Mutational series of a nanobody against a DUF424 domain-containing protein

The target is a DUF424 domain-containing protein from Methanosarcinaceae.

Target sequence: MYVKTYKTEKHFMVAACDKELIGQTLKNEKCEIKVNASFYQGEETTEDVLEDLLMRATTANLIGQKAVACAVRCGIVDPNTAIYFDEIPHALYFTL

Starting nanobody, numbered sequentially rather than by an antibody scheme: QVQLQESGGGLVQPGSSLRLSCAASGFTDDDYNMHWVRQAPGKGPEWVSIIKGDGKRTNYATSVKGRFSISRDNPSKTLYLQMNSLRPEDSAVYYCARDDKGSYYNLYGLDFDYRGQGTQVTVSS

Predicted starting complex, target first:
């Protein structure tokens, strides 16, 4: 998985995706999303490292089965509410 | 090795409450997360709830949030699901499941190598 973090004084956003998705355009019946390397491709990460980052995040933007599963295990995402591009989930998390 | 057995299901009227139990035997500790998942006839599995190993962090499916409560008792190795204000759409076989280390949840077909036989909940008017 790739992870990229975005930090300000009040916010800590974690963007993560499964490696194979970088650069792809994903489509479903209602929308499409491009998995931009500039947004998602920071460091390579493991599940344990990503889960630790997500526990501290104020927001998260996740795409892929592996990345979204980490958020489910952290208890911050309901996988039933994710947006799906075939079998590929996209999930957002906000602490508000 | 690790075995999970769900119980406490039954036939109830809408608006009723039920408490499901999941007894763990074999090897169980505080480091594993526990889940409830349900499956209605003719439908795919639906994730219901998670409780972290420390018992403090929980989350719920949007469809059950505010009505269901997950808890665990680590000394007795028991997981609970308190279900209040039951609706006909809650009718399903309920499974407890243990997070296996390093596995991914496949959201279309959750991998439950560590799940019990399930307990039937039927909410009927």
């Amino acid at each position: 998985m790739y992870v990229k973090t975005y930090k300000t004084e009040k916010h800590f956003m974690v963007a993560a995706c499964d490696k194979e998705l970088i650069g792809q355009t994903l489509k479903n019946e209602k929308c499409e999303i491009k998995v931009n390397a500039s947004f998602y491709q920071g460091e390579e990460t493991t599940e344990d490292v990503l889960e630790d980052l997500l526990m501290r995040a104020t927001t998260a933007n996740l795409i892929g089965q592996k990345a979204v599963a980490c958020a489910v295990r952290c208890g911050i995402v309901d996988p039933n509410t994710a947006i799906y591009f075939d079998e590929i989930p996209h999930a957002l998390y906000f602490t508000l | 090795q690790v075995q999970l057995q769900e119980s406490g299901g039954g036939l109830v009227q809408p608006g009723s409450s039920l408490r499901l139990s999941c007894a763990a035997s074999g090897f169980t500790d505080d480091d594993y997360n526990m889940h409830w998942v349900r499956q209605a006839p003719g439908k795919g599995p639906e994730w219901v709830s998670i409780i972290k190993g420390d018992g403090k962090r929980t989350n719920y499916a949007t469809s059950v949030k505010g009505r269901f409560s997950i808890s665990r008792d680590n000394p007795s190795k028991t997981l609970y699901l308190q279900m209040n204000s039951l609706r006909p759409e809650d009718s399903a076989v309920y499974y407890c499941a243990r997070d296996d280390k390093g596995s991914y949840y496949n959201l279309y077909g959750l991998d439950f190598d560590y799940r019990g036989q399930g307990t039937q909940v039927t909410v009927s008017s």

All structures and binding outcomes reported here come from computation, and none from experiment.

1. For the K52N variant, the predicted strength of binding falls, and the starting design remains the template, the best design so far. Binder Lys52, in CDR2, hydrogen-bonds to the backbone of target Arg73. The shorter asparagine may not reach that far, but the variant cannot be placed reliably on the target, so the explanation is tentative.

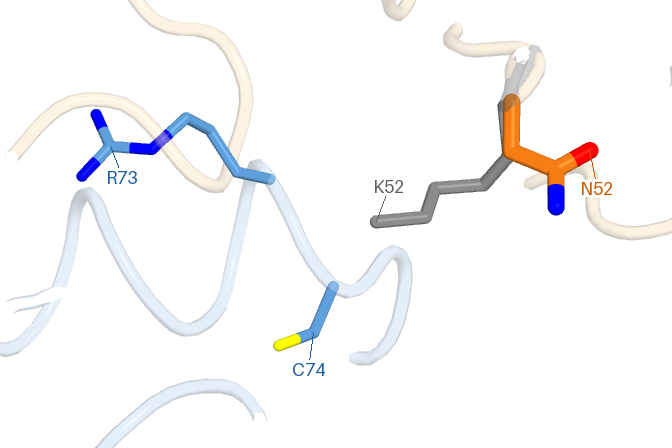
K52N laid onto the template's pose beside target Arg73 and Cys74, with the old side chain gray, the new one orange and target residues blue. The close-ups each come from a single predicted structure, whose polar contacts are dashed; a bond that most other predictions lack is treated as absent in the text.

2. According to the prediction, N33Y makes the binder far better at holding the target. In CDR1, Asn33 only grazes target Arg73, whereas Tyr33 packs against it, and binder Arg57 gains contact with target Cys74. The aromatic ring probably offers the long, cationic arginine a broad surface that a small amide cannot. This variant becomes the template.

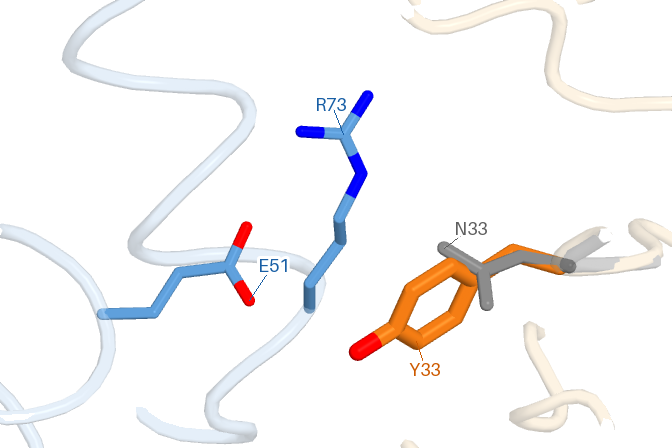
N33Y with target Glu51 and Arg73, the old binder laid onto the new pose.

3. The N59L mutant looks like a setback in the model. In the template, Asn59 of CDR2 hydrogen-bonds to the backbone of target Val72 and Val77 and rests against Gly75. Leucine keeps only the Gly75 contact, and binder Thr62 loses a hydrogen bond to target Asp78. This stretch of target backbone seems to need a polar partner, and Asn59 is retained.

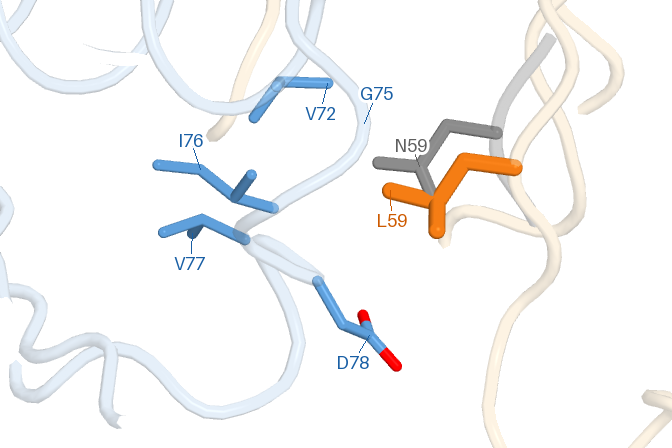
N59L with target Val72, Gly75, Ile76, Val77 and Asp78.

4. The Y108K variant is predicted to engage the target more strongly than the template does. In the template, Tyr108 of CDR3 makes only marginal contact with target Tyr84. Lys108 lies against that ring and hydrogen-bonds to the backbone of target Asp86, perhaps because a flexible chain fits this pose more readily than a rigid ring. The mutation is carried forward.

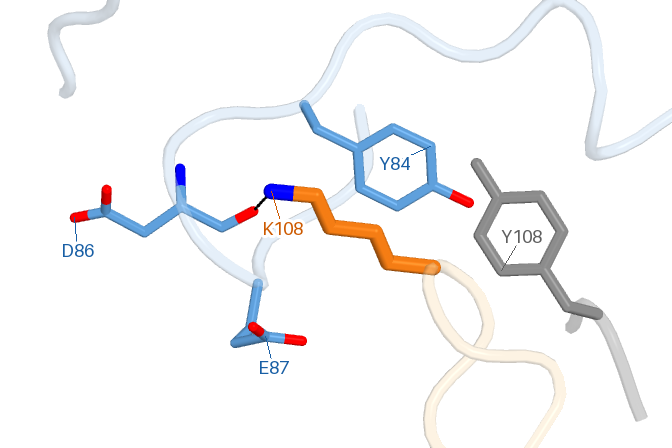
Y108K with target Tyr84, Asp86 and Glu87, the old binder laid onto the new pose.

5. Y104E is computed to be roughly neutral for binding. Tyr104, in CDR3, merely brushes target Gln65, and glutamate finds no lasting partner. There is apparently little to lose at this position, and the template is unchanged.

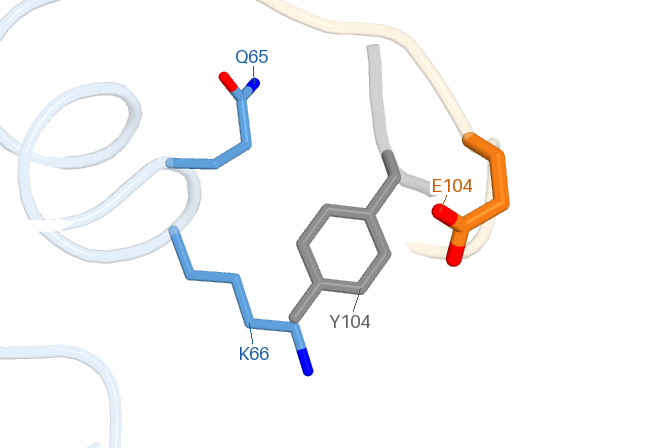
Y104E with target Gln65 and Lys66.

6. If the binder takes on G109N, its engagement with the target is expected to be preserved. Gly109 of CDR3 has no stable target contact, and Asn109 only just reaches target Glu87. Binder Arg57 gains packing with target Gly75 but loses a salt bridge to Glu51, while binder Ser103 gains a backbone hydrogen bond to target Arg73. These shifts may cancel, and the template stays as it is.

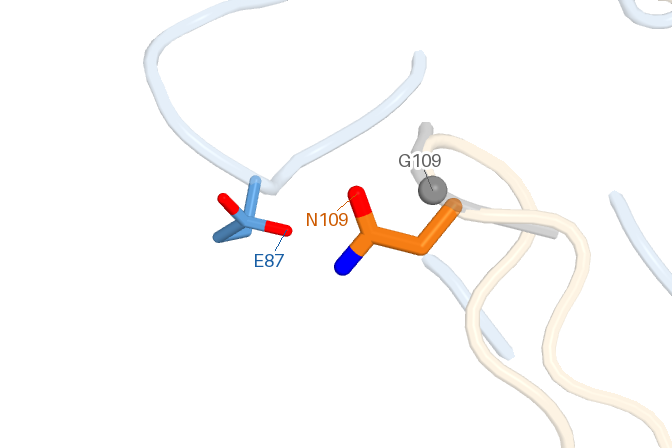
G109N with target Glu87.

7. For the G102D variant, the computed strength of binding grows. Neither glycine nor aspartate makes a persistent target contact at this CDR3 position, so the contacts do not explain the gain. The template now carries N33Y/G102D/Y108K.

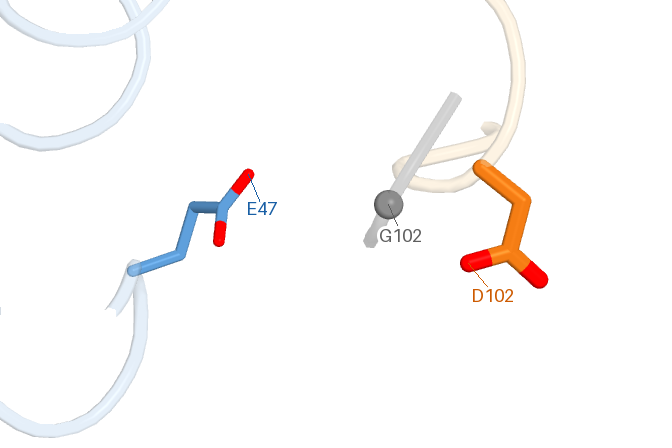
G102D with target Glu47.

8. By the prediction, Y33N makes the binder far worse at holding the target. Binder Tyr33 hydrogen-bonds to target Glu51 and packs against Arg73, while asparagine manages only a faint touch on Arg73. Binder Lys52 gains a salt bridge to target Glu51, but binder Lys101 loses its own, and binder Arg57 no longer packs against target Cys74. The result mirrors step 2, and Tyr33 stays.

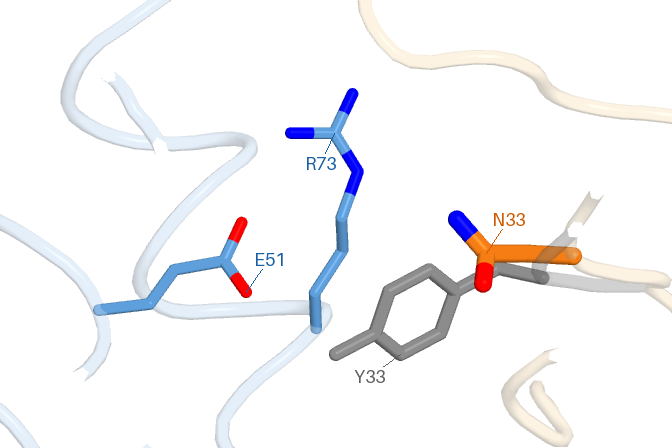
Y33N with target Glu51 and Arg73.

9. The Y33N/G53S/K101R mutant looks like a large loss in the model. The Tyr33 contacts again disappear, and binder position 53, in CDR2, has no regular partner before or after. Lys101 of CDR3 forms salt bridges with target Asp48 and Glu51, whereas Arg101 here only skims target Glu47, Asp48 and Arg73. Y33N alone causes a large drop, so the effects of the other two mutations cannot be read from this step. None is kept.

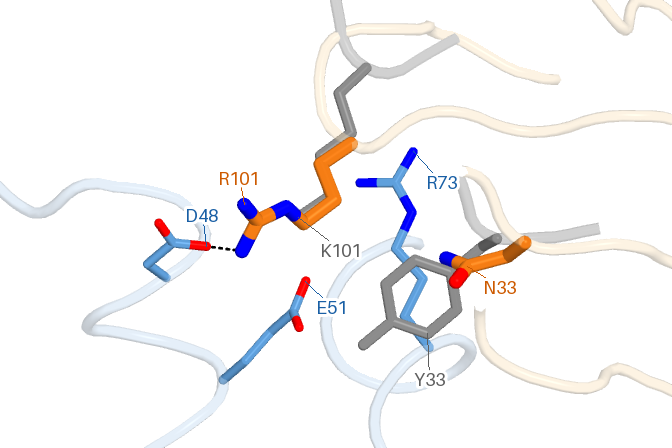
K101R and Y33N with target Asp48, Glu51 and Arg73.

10. The Y33N/K56N/K101P variant is modelled as engaging the target far less strongly than the template does. Binder Asn33 again scarcely reaches target Arg73, and position 56 in CDR2 makes no consistent contact as either residue. Binder Pro101 has no charge with which to bridge target Asp48 and Glu51, and it may also constrain the loop. With Y33N present, any added cost of proline is unresolved. The template stands.

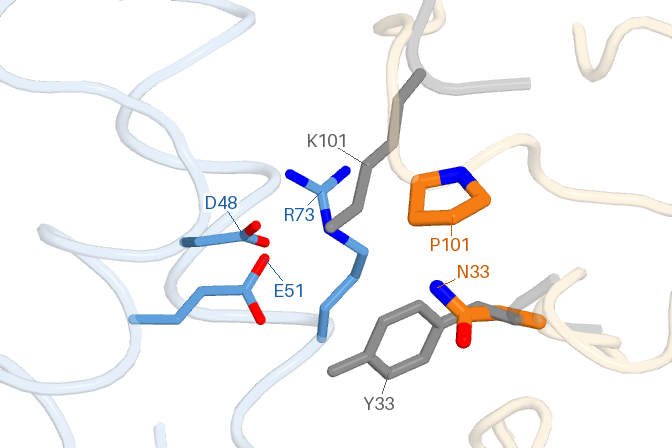
K101P and Y33N with target Asp48, Glu51 and Arg73.

11. D99L/K101R/K108Y is predicted to be strongly unfavorable for binding. In CDR3, Leu99 cannot reproduce the salt bridge from Asp99 to target Arg73, and Arg101 holds none of the Lys101 contacts. Binder Tyr108 packs against target Tyr84 and Glu87 but lacks the bond to the Asp86 backbone. Binder Tyr33 and Tyr105 also lose hydrogen bonds to target Glu51 and Arg73, respectively. Disruption of the charged network is a plausible cause, though no single mutation is isolated, and the variant is dropped.

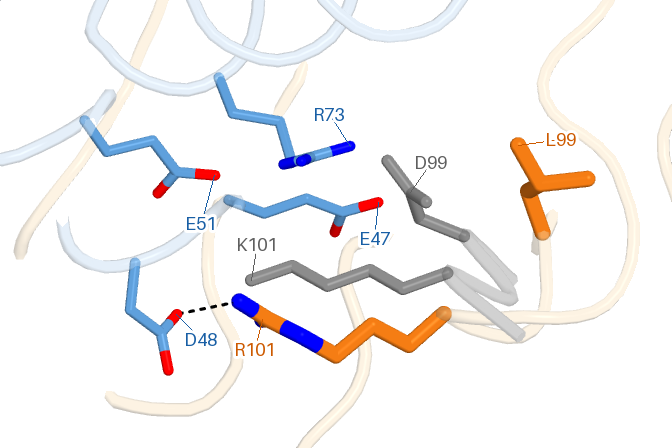
K101R and D99L with target Glu47, Asp48, Glu51 and Arg73.

12. If the binder takes on D29F, its predicted engagement with the target stays about the same. This CDR1 position makes no sustained target contact as aspartate or phenylalanine. The hydrogen bond from binder Tyr33 to target Glu51 is lost without evident cost, which suggests that the tyrosine matters more for its packing against target Arg73. The template is unchanged.

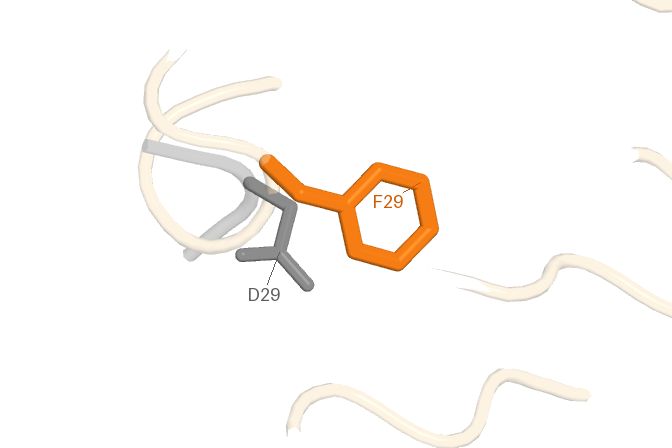
D29F, with no target residue near enough to be drawn.

13. For the K101R variant, the modelled strength of binding persists. Like lysine, binder Arg101 forms salt bridges with target Asp48 and Glu51 and lies against Arg73 despite their like charges. Binder Tyr33 again loses its bond to target Glu51. Either cation appears to serve, so the poor Arg101 contacts in steps 9 and 11 probably depend on the accompanying mutations. The template keeps Lys101.

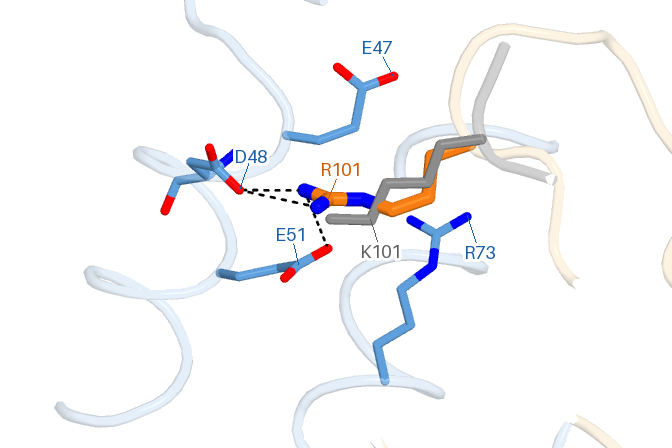
K101R with target Glu47, Asp48, Glu51 and Arg73.

14. According to the prediction, N106E makes the binder worse at holding the target. Asn106 of CDR3 hydrogen-bonds to and packs against target Glu87, while Glu106 retains neither interaction and only brushes target Gln65. Replacing a hydrogen-bond donor with a carboxylate likely introduces repulsion from this acidic loop. Asn106 is retained.

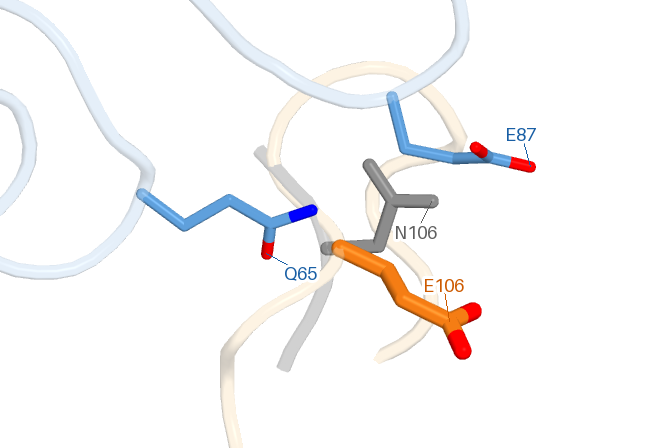
N106E with target Gln65 and Glu87.

15. The L107H mutant looks like a major setback in the prediction. Leu107 of CDR3 nestles among target Gln65, Val68, Ala69 and Pro79, with a backbone hydrogen bond to Gln65. Histidine lies against target Tyr84 instead, and binder Tyr33 and Tyr105 lose their hydrogen bonds to target Glu51 and Arg73. The polar ring seems ill suited to the largely nonpolar patch, and the mutation is not kept.

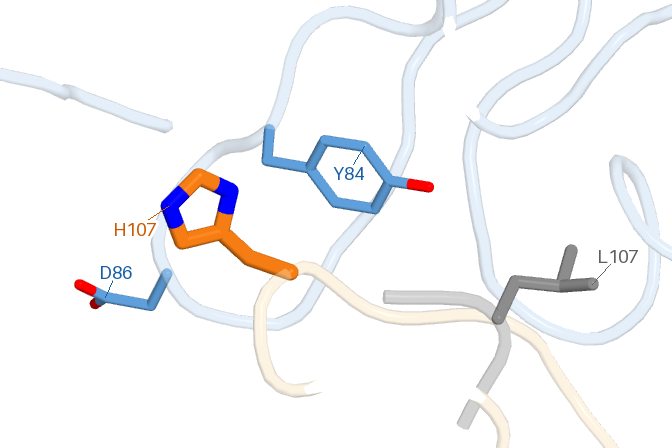
L107H with target Tyr84 and Asp86, the old binder laid onto the new pose.

16. The L107G variant is computed to engage the target far less strongly than the template does. Binder Gly107 gives up all the leucine contacts and only grazes target Tyr84 and Asp86, while binder Lys101 loses its hold on target Glu51 and Arg73. Binder Tyr104 picks up target Gln65, and binder Tyr105 picks up target Val72 and Pro79, without making up the loss. Together with step 15, this points to Leu107 as a hydrophobic anchor, and it stays.

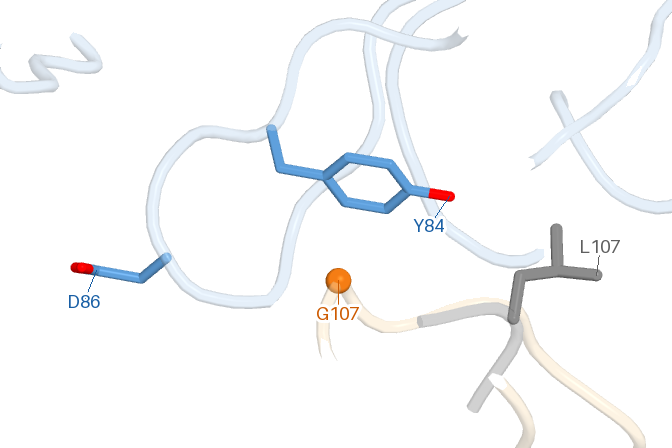
L107G with target Tyr84 and Asp86, the old binder laid onto the new pose.

17. D29F/D102G/G109N is favorable for binding in the prediction. Binder Phe29 still has no stable target contact, but Gly102 gains a backbone hydrogen bond to target Glu47, and binder Asn109 gains a hydrogen bond to target Glu87. These bonds may underlie the improvement. However, D29F and G109N are each about neutral alone, and aspartate outperforms glycine at position 102 in step 7, so the benefit seems to depend on the combination. This variant becomes the template.

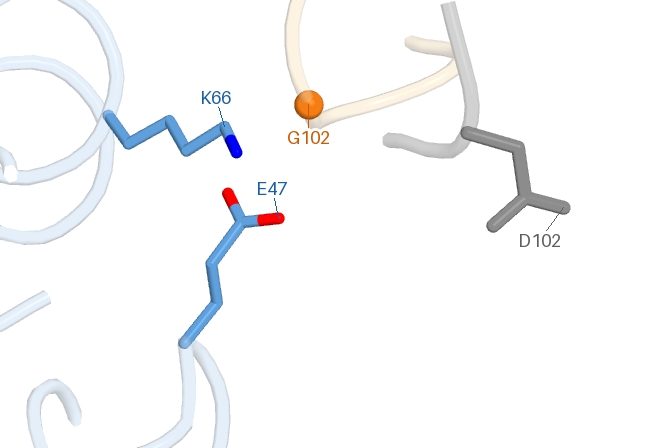
D102G with target Glu47 and Lys66, the old binder laid onto the new pose.

18. If this template takes on Y33N, its engagement with the target is expected to be severely impaired. Binder Asn33 loses the hydrogen bond to target Glu51 and nearly all contact with Arg73. In CDR2, Lys52, Arg57 and Asn59 form new bonds to the target backbone, but Arg57 loses its salt bridge to target Glu51 and Asn59 its bonds to target Val72 and Val77. The rearrangement evidently cannot replace the ring, and Tyr33 is retained.

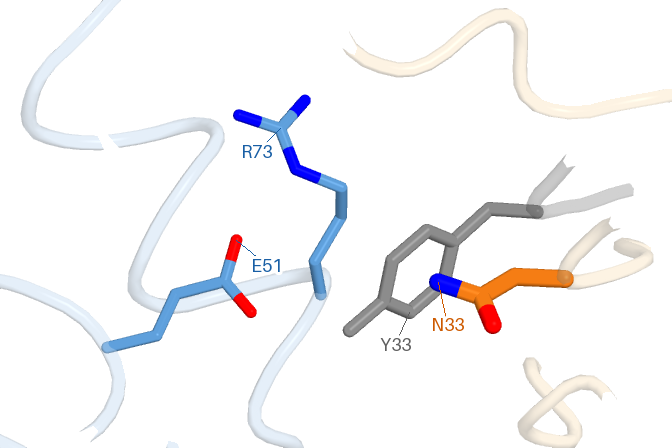
Y33N with target Glu51 and Arg73.

The best design overall is the step 17 variant, which differs from the start by D29F/N33Y/Y108K/G109N. It is predicted to bind far better than the starting nanobody, and its interface is modelled with confidence.

Final sequence: QVQLQESGGGLVQPGSSLRLSCAASGFTFDDYYMHWVRQAPGKGPEWVSIIKGDGKRTNYATSVKGRFSISRDNPSKTLYLQMNSLRPEDSAVYYCARDDKGSYYNLKNLDFDYRGQGTQVTVSS

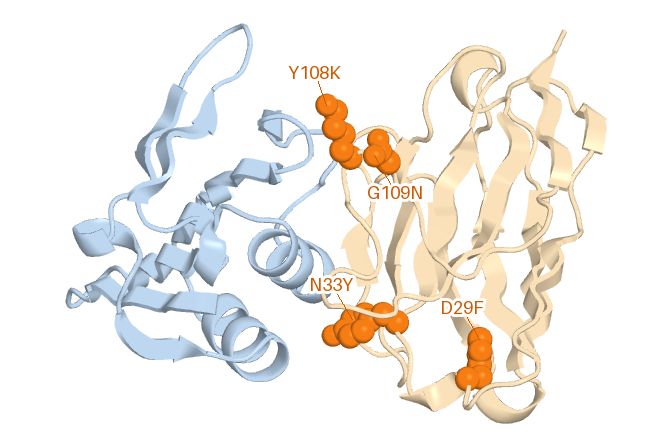
The whole final complex, with the target pale blue, the binder pale orange and side chains that differ from the start as orange spheres.

The predictions favor a binder with two main anchors: tyrosine at position 33 against target Arg73, and leucine at 107 on the patch formed by target Val68, Ala69 and Pro79. Complementary charges surround the first anchor. Lysine or arginine at binder position 101 pairs with target Asp48 and Glu51, and binder Asp99 pairs with target Arg73, although Asp99 is never tested alone.

Polar side chains are favored at the supporting positions: Asn59 for the target backbone at Val72 and Val77, Asn106 for target Glu87, and Lys108 for target Tyr84 and the Asp86 backbone. Binder Asn109 also reaches target Glu87, but appears in an improved design only alongside Phe29 and Gly102. Framework Trp47 and Thr62 contact the target loop around Asp78 in both the starting and final models and remain untested.

The predictions most strongly disfavor asparagine at binder position 33 and histidine or glycine at 107. They also argue against leucine at 59, glutamate at 106 and, in the starting design, asparagine at 52. Positions 29 and 104 tolerate the substitutions tried.